# Fitting an antibody to a BLUF domain protein

How can one binding surface satisfy both oily and charged groups? This site, on a BLUF domain-containing protein from Sphingomonadales, mixes valines and leucines with arginines and acidic residues. A binder must cover the nonpolar patches while giving the charges partners or leaving them in water.

Target sequence: MLQIVYISTATGTVDTAAILTTSRRNNARDGLTGLLYTNGKRFLQVLEGDIANVERALGRIDADPRHRAMVVLSSRDVNAREFGGWAMAERVAGDDGDAFVARVRALVAQASPSVRATFDGFVQLHRAA

Starting antibody Fv: VH: EVQLVESGGGLVQPGGSLRLSCAASGFTVSGYQMHWVRQAPGKGLEWVGLIDLEDDILIYDPKFQDRATISADNSKNTAYLQMNSLRAEDTAVYYCARFHKGKFDYWGQGTLVTVSS VL: DIQMTQSPSSLSASVGDRVTITCRASRDVFIFLNWYQQKPGKAPKVLIYYADTLAEGVPSRFSGSGSGTDYTLTISSLQPEDFATYYCLQRFLSPYTFGQGTKVEIK

Structure prediction before any mutation:
Amino acid sequence: MLQIVYISTATGTVDTAAILTTSRRNNARDGLTGLLYTNGKRFLQVLEGDIANVERALGRIDADPRHRAMVVLSSRDVNAREFGGWAMAERVAGDDGDAFVARVRALVAQASPSVRATFDGFVQLHRAA
Amino acid sequence: EVQLVESGGGLVQPGGSLRLSCAASGFTVSGYQMHWVRQAPGKGLEWVGLIDLEDDILIYDPKFQDRATISADNSKNTAYLQMNSLRAEDTAVYYCARFHKGKFDYWGQGTLVTVSS
Amino acid sequence: DIQMTQSPSSLSASVGDRVTITCRASRDVFIFLNWYQQKPGKAPKVLIYYADTLAEGVPSRFSGSGSGTDYTLTISSLQPEDFATYYCLQRFLSPYTFGQGTKVEIK
Repeated sequence: MLQIVYISTATGTVDTAAILTTSRRNNARDGLTGLLYTNGKRFLQVLEGDIANVERALGRIDADPRHRAMVVLSSRDVNAREFGGWAMAERVAGDDGDAFVARVRALVAQASPSVRATFDGFVQLHRAA
Repeated sequence: EVQLVESGGGLVQPGGSLRLSCAASGFTVSGYQMHWVRQAPGKGLEWVGLIDLEDDILIYDPKFQDRATISADNSKNTAYLQMNSLRAEDTAVYYCARFHKGKFDYWGQGTLVTVSS
Repeated sequence: DIQMTQSPSSLSASVGDRVTITCRASRDVFIFLNWYQQKPGKAPKVLIYYADTLAEGVPSRFSGSGSGTDYTLTISSLQPEDFATYYCLQRFLSPYTFGQGTKVEIK
């Protein structure tokens, strides 16, 4: 199955609760699992599932006019789901946000230096919001 | 009307450096991904890297990582490409392009860099 | 890196011909496939994005198709202004990569 990590930024204010509800429904329907880390403007997400279903999800996300262009940070083939079916709320409080960031940093560790630096910078901007 | 104008090309010696500018009008560079793409004479297009100034995103093709610096100055509405340690194979027309809604929708006309002794 | 291989590298055709150019990716690039046209001495111009979506102002004789690793640009009836070089681009995973180009020439 395919696992991807991507970032995107909203072009205006978005309703994080509505996004989480829609994402959970769509992911359950399409057999997708993963995590969403967001402060309502900046989005860091992991998606995993069957390739065809991940493709459809990526197409919907990239075409959404509420976001600037998506940047994929990591794409891996995985044998089993590593992010079992939970998403994080807007502006993660406490240890869940730190644990998520550490987990995703490990996934992008094999990426180029500039991709890793982009991940770190994106996380800094998210925390400062 | 959206417009991009590259400048700063010219003749440089091997080992030299050059800073290319991409002056934008009709939009604010900080709101978009700005990309650099080059084309050696008689050859195809080659992606160099991108900047999104507002989100602090900087990504390079790894083969340029050690020698290229992409930046932008929102007060001048301009993106930049600095290339160091230039080689003969860096001879190319350098384009800047705006990325929006899944595509490079506007390109400059390019600036020629020639690396020759 | 994702390699993009175009076929053919060049072709000769007459006005009115149907032209087909293919692009194969070394791995899935999904919807993140664009087609660009470039005339000599000019910057590239987008024709197709999201694999099959026609860019604004592009004539309907251009169409894109494909998914996964195999993509096609079709010109249904070649016009004099269509003699150019065509590039596919994957924008799924950095570094973003172009195909090597397909030159369409007058027969």

Residues are numbered sequentially along each chain, not by an antibody convention. All structures and binding outcomes here are predictions from modelled interfaces, not measurements. Each variant is built on the running best and compared with it.

## 1. Heavy-chain D55A and light-chain F30N

Heavy-chain D55, in CDR-H2, hydrogen-bonds to target T9 and forms salt bridges with R42 and R68. Light-chain F30, in CDR-L1, rests against target L2, I51 and E55. What happens when they become alanine and asparagine?

The modelled interaction gets stronger, and this variant becomes the running best. A55 makes a backbone hydrogen bond to target R42, while N30 lies against E55. Removing an acid may ease charge crowding in CDR-H2, and an amide may suit a neighboring glutamate better than a ring does. Neither substitution can be credited separately.

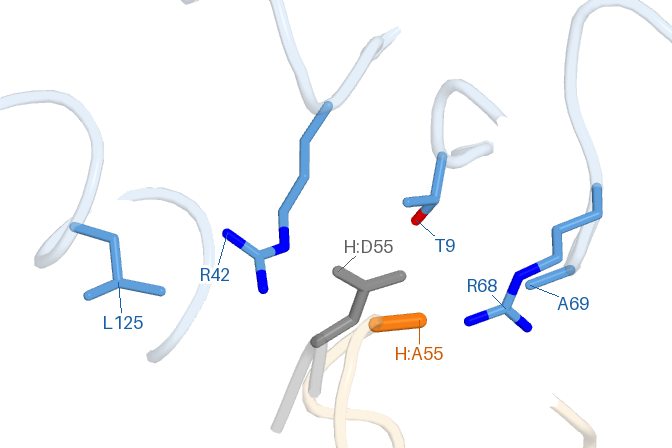
Heavy-chain D55A near target T9, R42 and R68, with the old side chain gray, the new one orange and target residues blue. Throughout, dashed lines are the polar contacts of just the one model drawn; only those that persist from model to model count as bonds in the text.

## 2. Heavy-chain D52W

Heavy-chain D52, also in CDR-H2, pairs with the positive charge of target R68. How does a broad aromatic ring compare?

The substitution is predicted to weaken binding sharply. Tryptophan touches target T9, R68, A69 and V71, but the salt bridge is gone. The added surface apparently cannot repay the lost charge pairing, and its bulk may be awkward here.

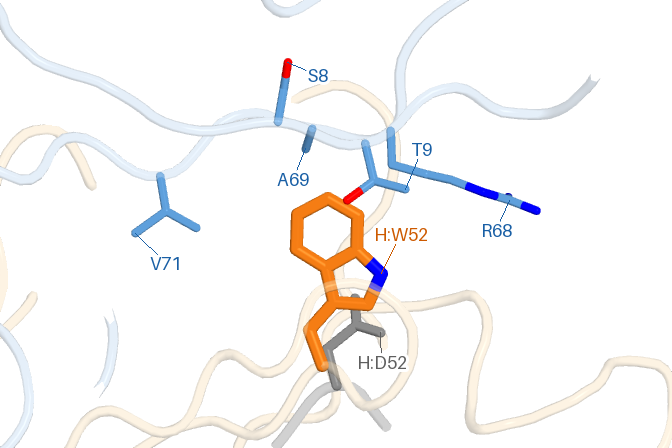
Heavy-chain D52W with target T9, R68, A69 and V71.

## 3. Heavy-chain Q33V and light-chain L93N

Heavy-chain Q33, in CDR-H1, only grazes target residues R68 through V71. Light-chain L93, in CDR-L3, sits against target V72. What follows when the first turns nonpolar and the second polar?

This variant is expected to be a much weaker binder, and the model cannot place it reliably. An amide may be a poor partner for V72, or a short, branched valine may fit badly at heavy-chain 33. The pair leaves the cause unresolved.

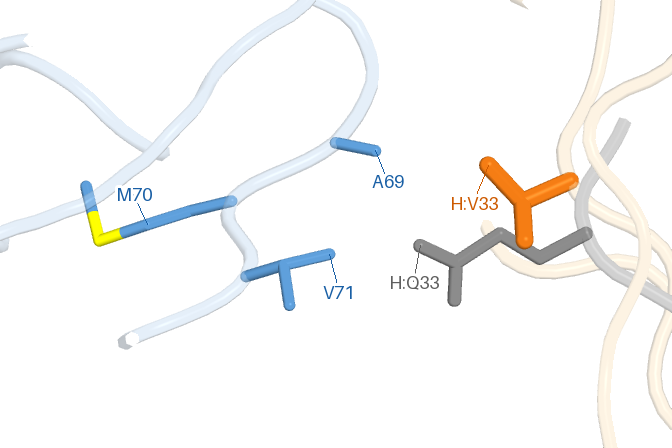
Heavy-chain Q33V with target A69, M70 and V71.

## 4. Heavy-chain G31K

Heavy-chain G31, in CDR-H1, hydrogen-bonds to target R68 through its backbone. What does a long, positive side chain do here?

Predicted binding is essentially unchanged, so the running best stays. K31 makes the same backbone bond, which suggests that this contact cares little about the side chain.

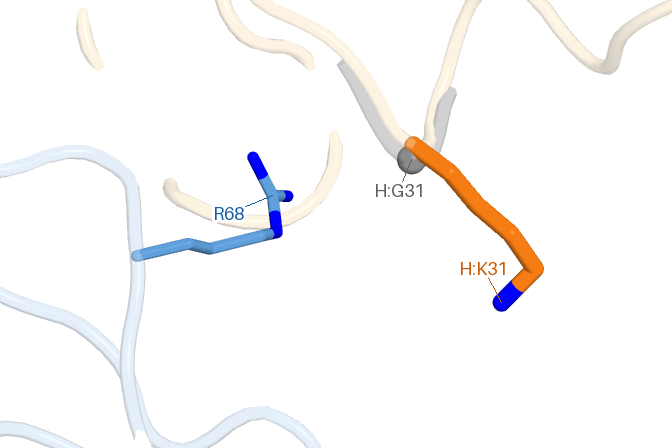
Heavy-chain G31K beside target R68.

## 5. Heavy-chain G31I and light-chain F32P

Heavy-chain G31, with its backbone bond to R68, now becomes isoleucine. Light-chain F32, a CDR-L1 ring covering target L58, D62 and M70, becomes proline. How does the pair fare?

The modelled interaction gets weaker. Heavy-chain I31 keeps the backbone bond, but light-chain P32 merely brushes target E55, and light-chain R27 loses its bond to the backbone of target S75. Loss of the ring is the likelier cause, though it is not tested alone.

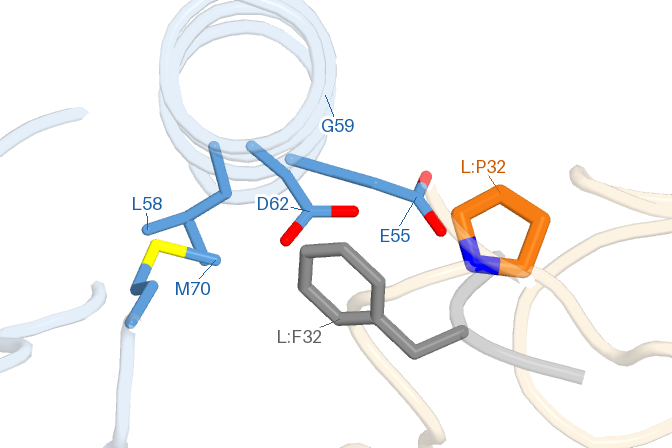
Light-chain F32P with target E55, L58, D62 and M70.

## 6. Heavy-chain S30G and light-chain F92A

Heavy-chain S30, in CDR-H1, has only a glancing contact with target R68. Light-chain F92, in CDR-L3, lies across target I4, V72 and S75. What comes of trimming both?

The pair is computed to be strongly unfavorable, and no dependable binding arrangement emerges. Alanine is probably too short to cover this largely nonpolar patch, although glycine could also loosen the heavy-chain loop.

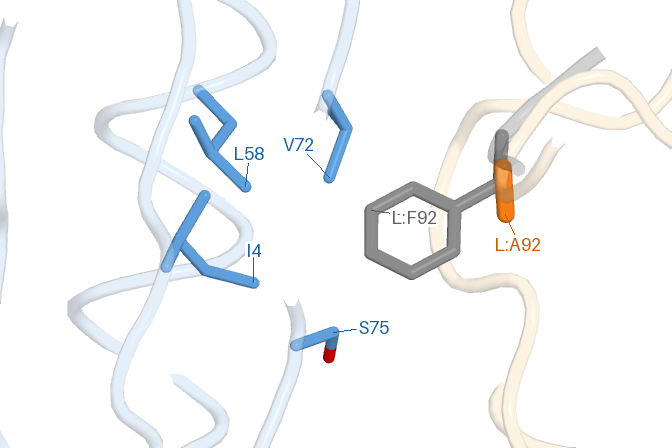
Light-chain F92A, laid onto the earlier design's pose, with target I4, V72 and S75.

## 7. Heavy-chain Y32S

Heavy-chain Y32, in CDR-H1, scarcely reaches target R68. Does it matter if this ring gives way to a small hydroxyl side chain?

The modelled interaction holds about steady, and the substitution is not kept. Serine is just as marginal a neighbor of R68, so the tyrosine probably contributes little directly.

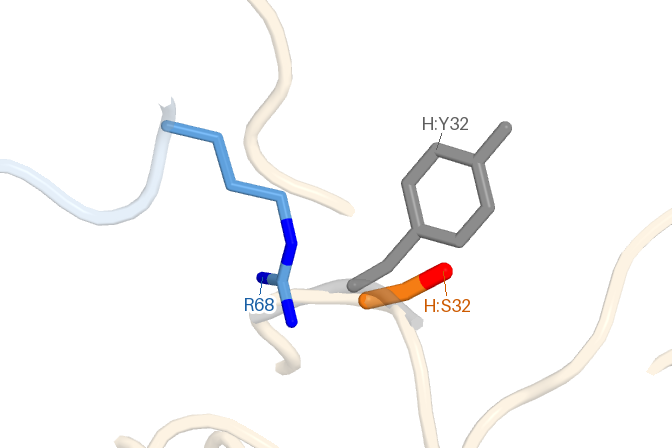
Heavy-chain Y32S beside target R68.

## 8. Light-chain L93V

Light-chain L93 meets target V72. What changes when it stays nonpolar but loses one carbon?

The variant is expected to be a weaker binder. Valine still touches V72, yet hydrogen bonds disappear elsewhere, between light-chain R27 and target S75 and between the heavy-chain L58 backbone and target T118. The shorter side chain may shift how the whole antibody sits.

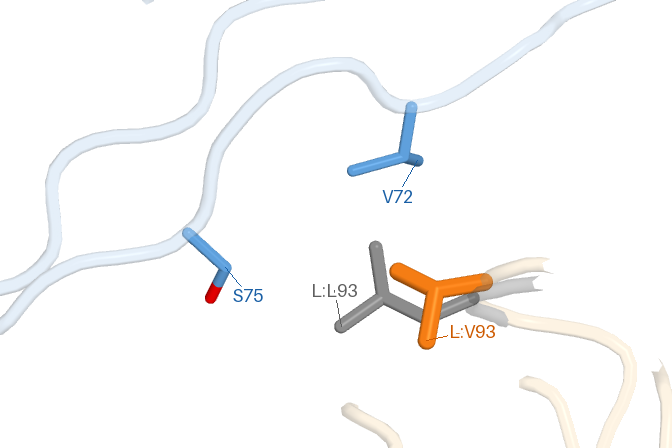
Light-chain L93V with target V72 and S75.

## 9. Light-chain F32G and S94Y

Light-chain F32 covers target L58, D62 and M70, while light-chain S94, in CDR-L3, hardly touches target V115. What if a ring leaves one position and appears at the other?

Together these substitutions are predicted to weaken binding greatly. Y94 reaches target V71 and V115, but G32 has no lasting contact, and the heavy chain loses backbone bonds to target R42 and T118. As with proline, uncovering L58 and M70 is probably costly, though the tyrosine may also displace the heavy chain.

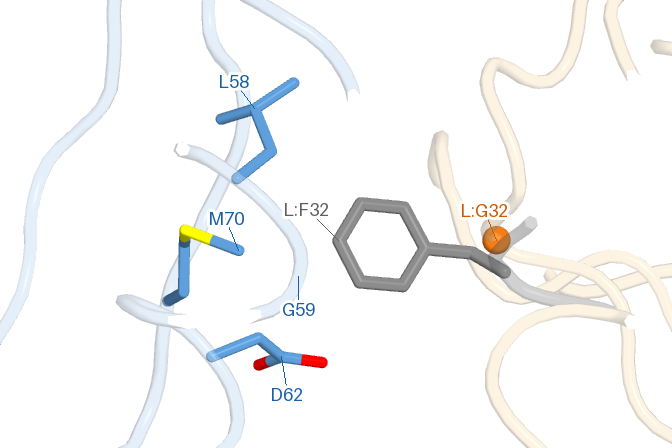
Light-chain F32G with target L58, D62 and M70.

## 10. Heavy-chain I57M and light-chain D28E

Heavy-chain I57, in CDR-H2, nestles against target V71 and T118. Light-chain D28, in CDR-L1, just skims target I51. What does extra reach bring to each?

The modelled interaction weakens. M57 touches target A69 and V71 but leaves T118, and backbone hydrogen bonds to R42, S114 and T118 are lost. E28 brings its negative charge close to target D77. Either altered packing or repulsion could be responsible.

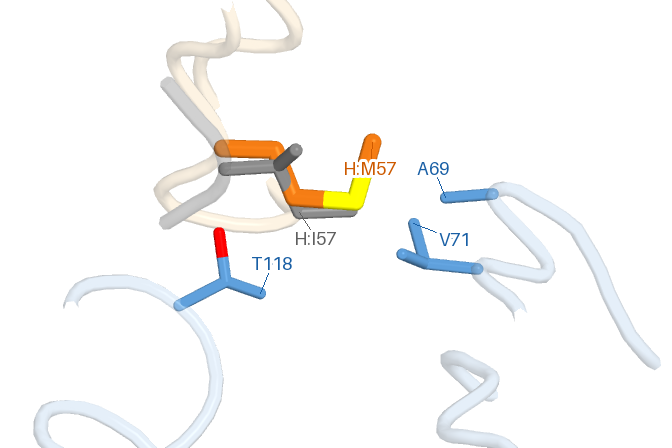
Heavy-chain I57M with target A69, V71 and T118.

## 11. Light-chain F92L

Light-chain F92 spans target I4, V72 and S75. How does leucine perform in its place?

The substitution is predicted to strengthen binding, and it joins the running best. L92 keeps V72 and S75 while giving up I4. Nearby, light-chain N30 gains a hydrogen bond to target E55, and light-chain F32 slips off D62. Leucine may supply the coverage alanine lacks while fitting more easily than a flat ring.

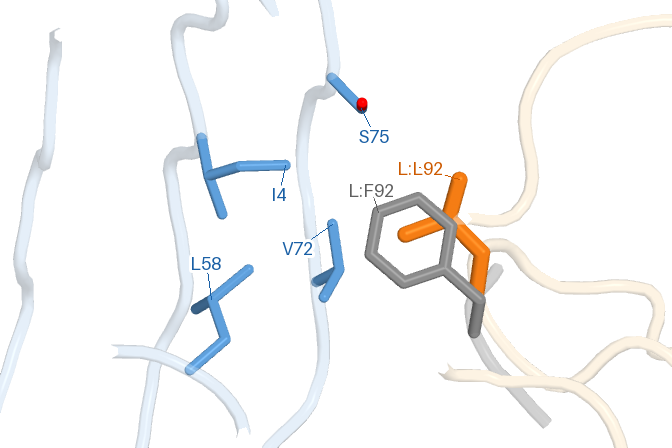
Light-chain F92L with target I4, V72 and S75.

## 12. Heavy-chain Q33M

In the current running best, heavy-chain Q33 rests on target A69. What happens with methionine, similar in length but without the amide?

This change is computed to be favorable and is carried forward. M33 touches the same alanine, so the contacts alone do not explain the gain. A nonpolar chain plausibly suits that methyl group better, and methionine retains a reach that the earlier valine lacks.

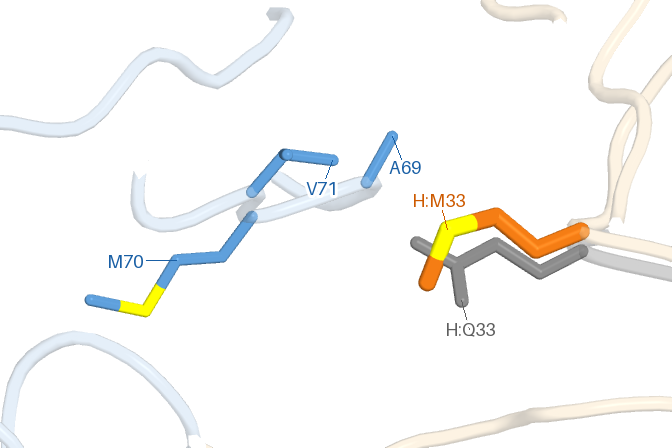
Heavy-chain Q33M with target A69, M70 and V71.

## 13. Heavy-chain K101S

Heavy-chain K101, in CDR-H3, hovers at the edge of target D62, A63 and P65. What is the effect of a short, neutral serine?

The modelled interaction gets weaker. Serine remains loosely near D62 and A63 but no longer reaches P65. Such faint contacts explain little, though lysine may attract the acidic D62 even without a salt bridge.

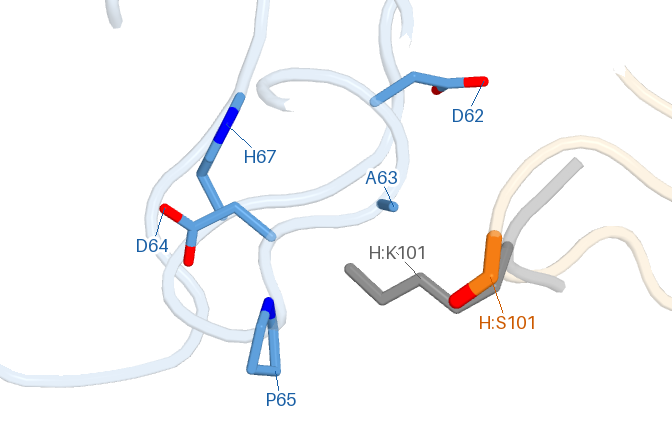
Heavy-chain K101S with target D62, A63 and P65.

## 14. Heavy-chain L58T

Heavy-chain L58, in CDR-H2, hydrogen-bonds to target T118 through its backbone. How does threonine behave here?

The result is expected to be a weaker binder. T58 only brushes target S114 and T118, the backbone bond is lost, and heavy-chain D56 leaves target L125. A side chain can evidently matter to a backbone contact, perhaps by shaping the loop.

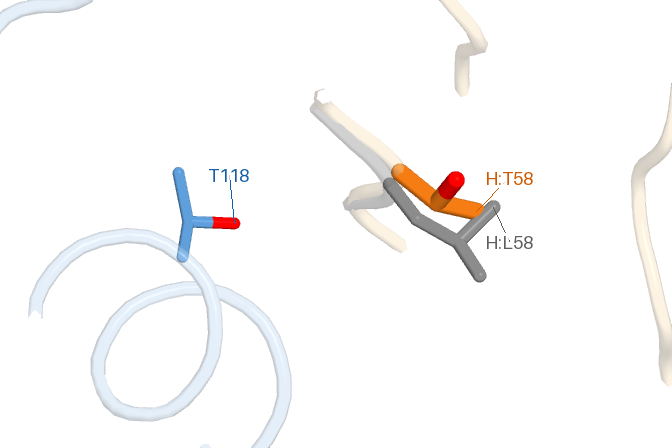
Heavy-chain L58T beside target T118.

## What this target wants

The best design overall is variant 12, carrying heavy-chain Q33M and D55A with light-chain F30N and F92L. It is predicted to bind much more strongly than the start, with a confidently modelled interface.

Final sequence: VH: EVQLVESGGGLVQPGGSLRLSCAASGFTVSGYMMHWVRQAPGKGLEWVGLIDLEADILIYDPKFQDRATISADNSKNTAYLQMNSLRAEDTAVYYCARFHKGKFDYWGQGTLVTVSS VL: DIQMTQSPSSLSASVGDRVTITCRASRDVNIFLNWYQQKPGKAPKVLIYYADTLAEGVPSRFSGSGSGTDYTLTISSLQPEDFATYYCLQRLLSPYTFGQGTKVEIK

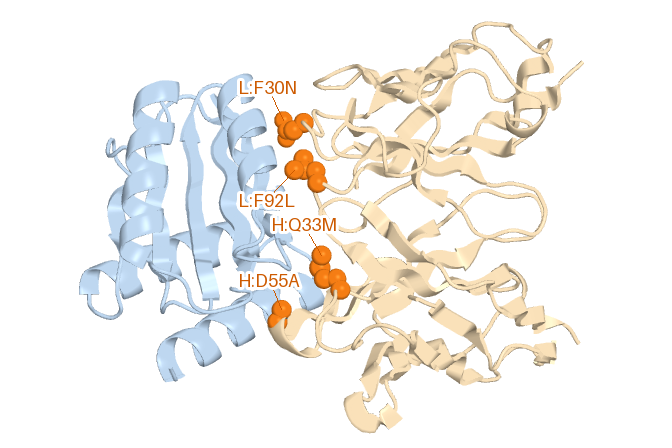
The final complex, with the target pale blue, the binder pale orange and side chains that differ from the start as orange spheres.

On the heavy chain, the predictions favor an acid at 52 facing target R68, methionine at 33 against A69, and I57 and L58 positioned along T118. They also favor keeping lysine at 101, while 31 and 32 appear tolerant.

On the light chain, they favor leucines at 92 and 93 over target V72, and retaining the ring at 32 over L58 and M70. Heavy-chain A55 and light-chain N30 are supported only as a pair. Other polar contacts persist untested, including heavy-chain E54 with target R68 and light-chain Y50 and R91 with D62.

The predictions argue against trading the heavy-chain D52 salt bridge for bulk or shortening the leucines at heavy-chain 58 and light-chain 93. More tentatively, they discourage stripping light-chain 32 or 92 to a tiny residue, or extending an acid toward target D77.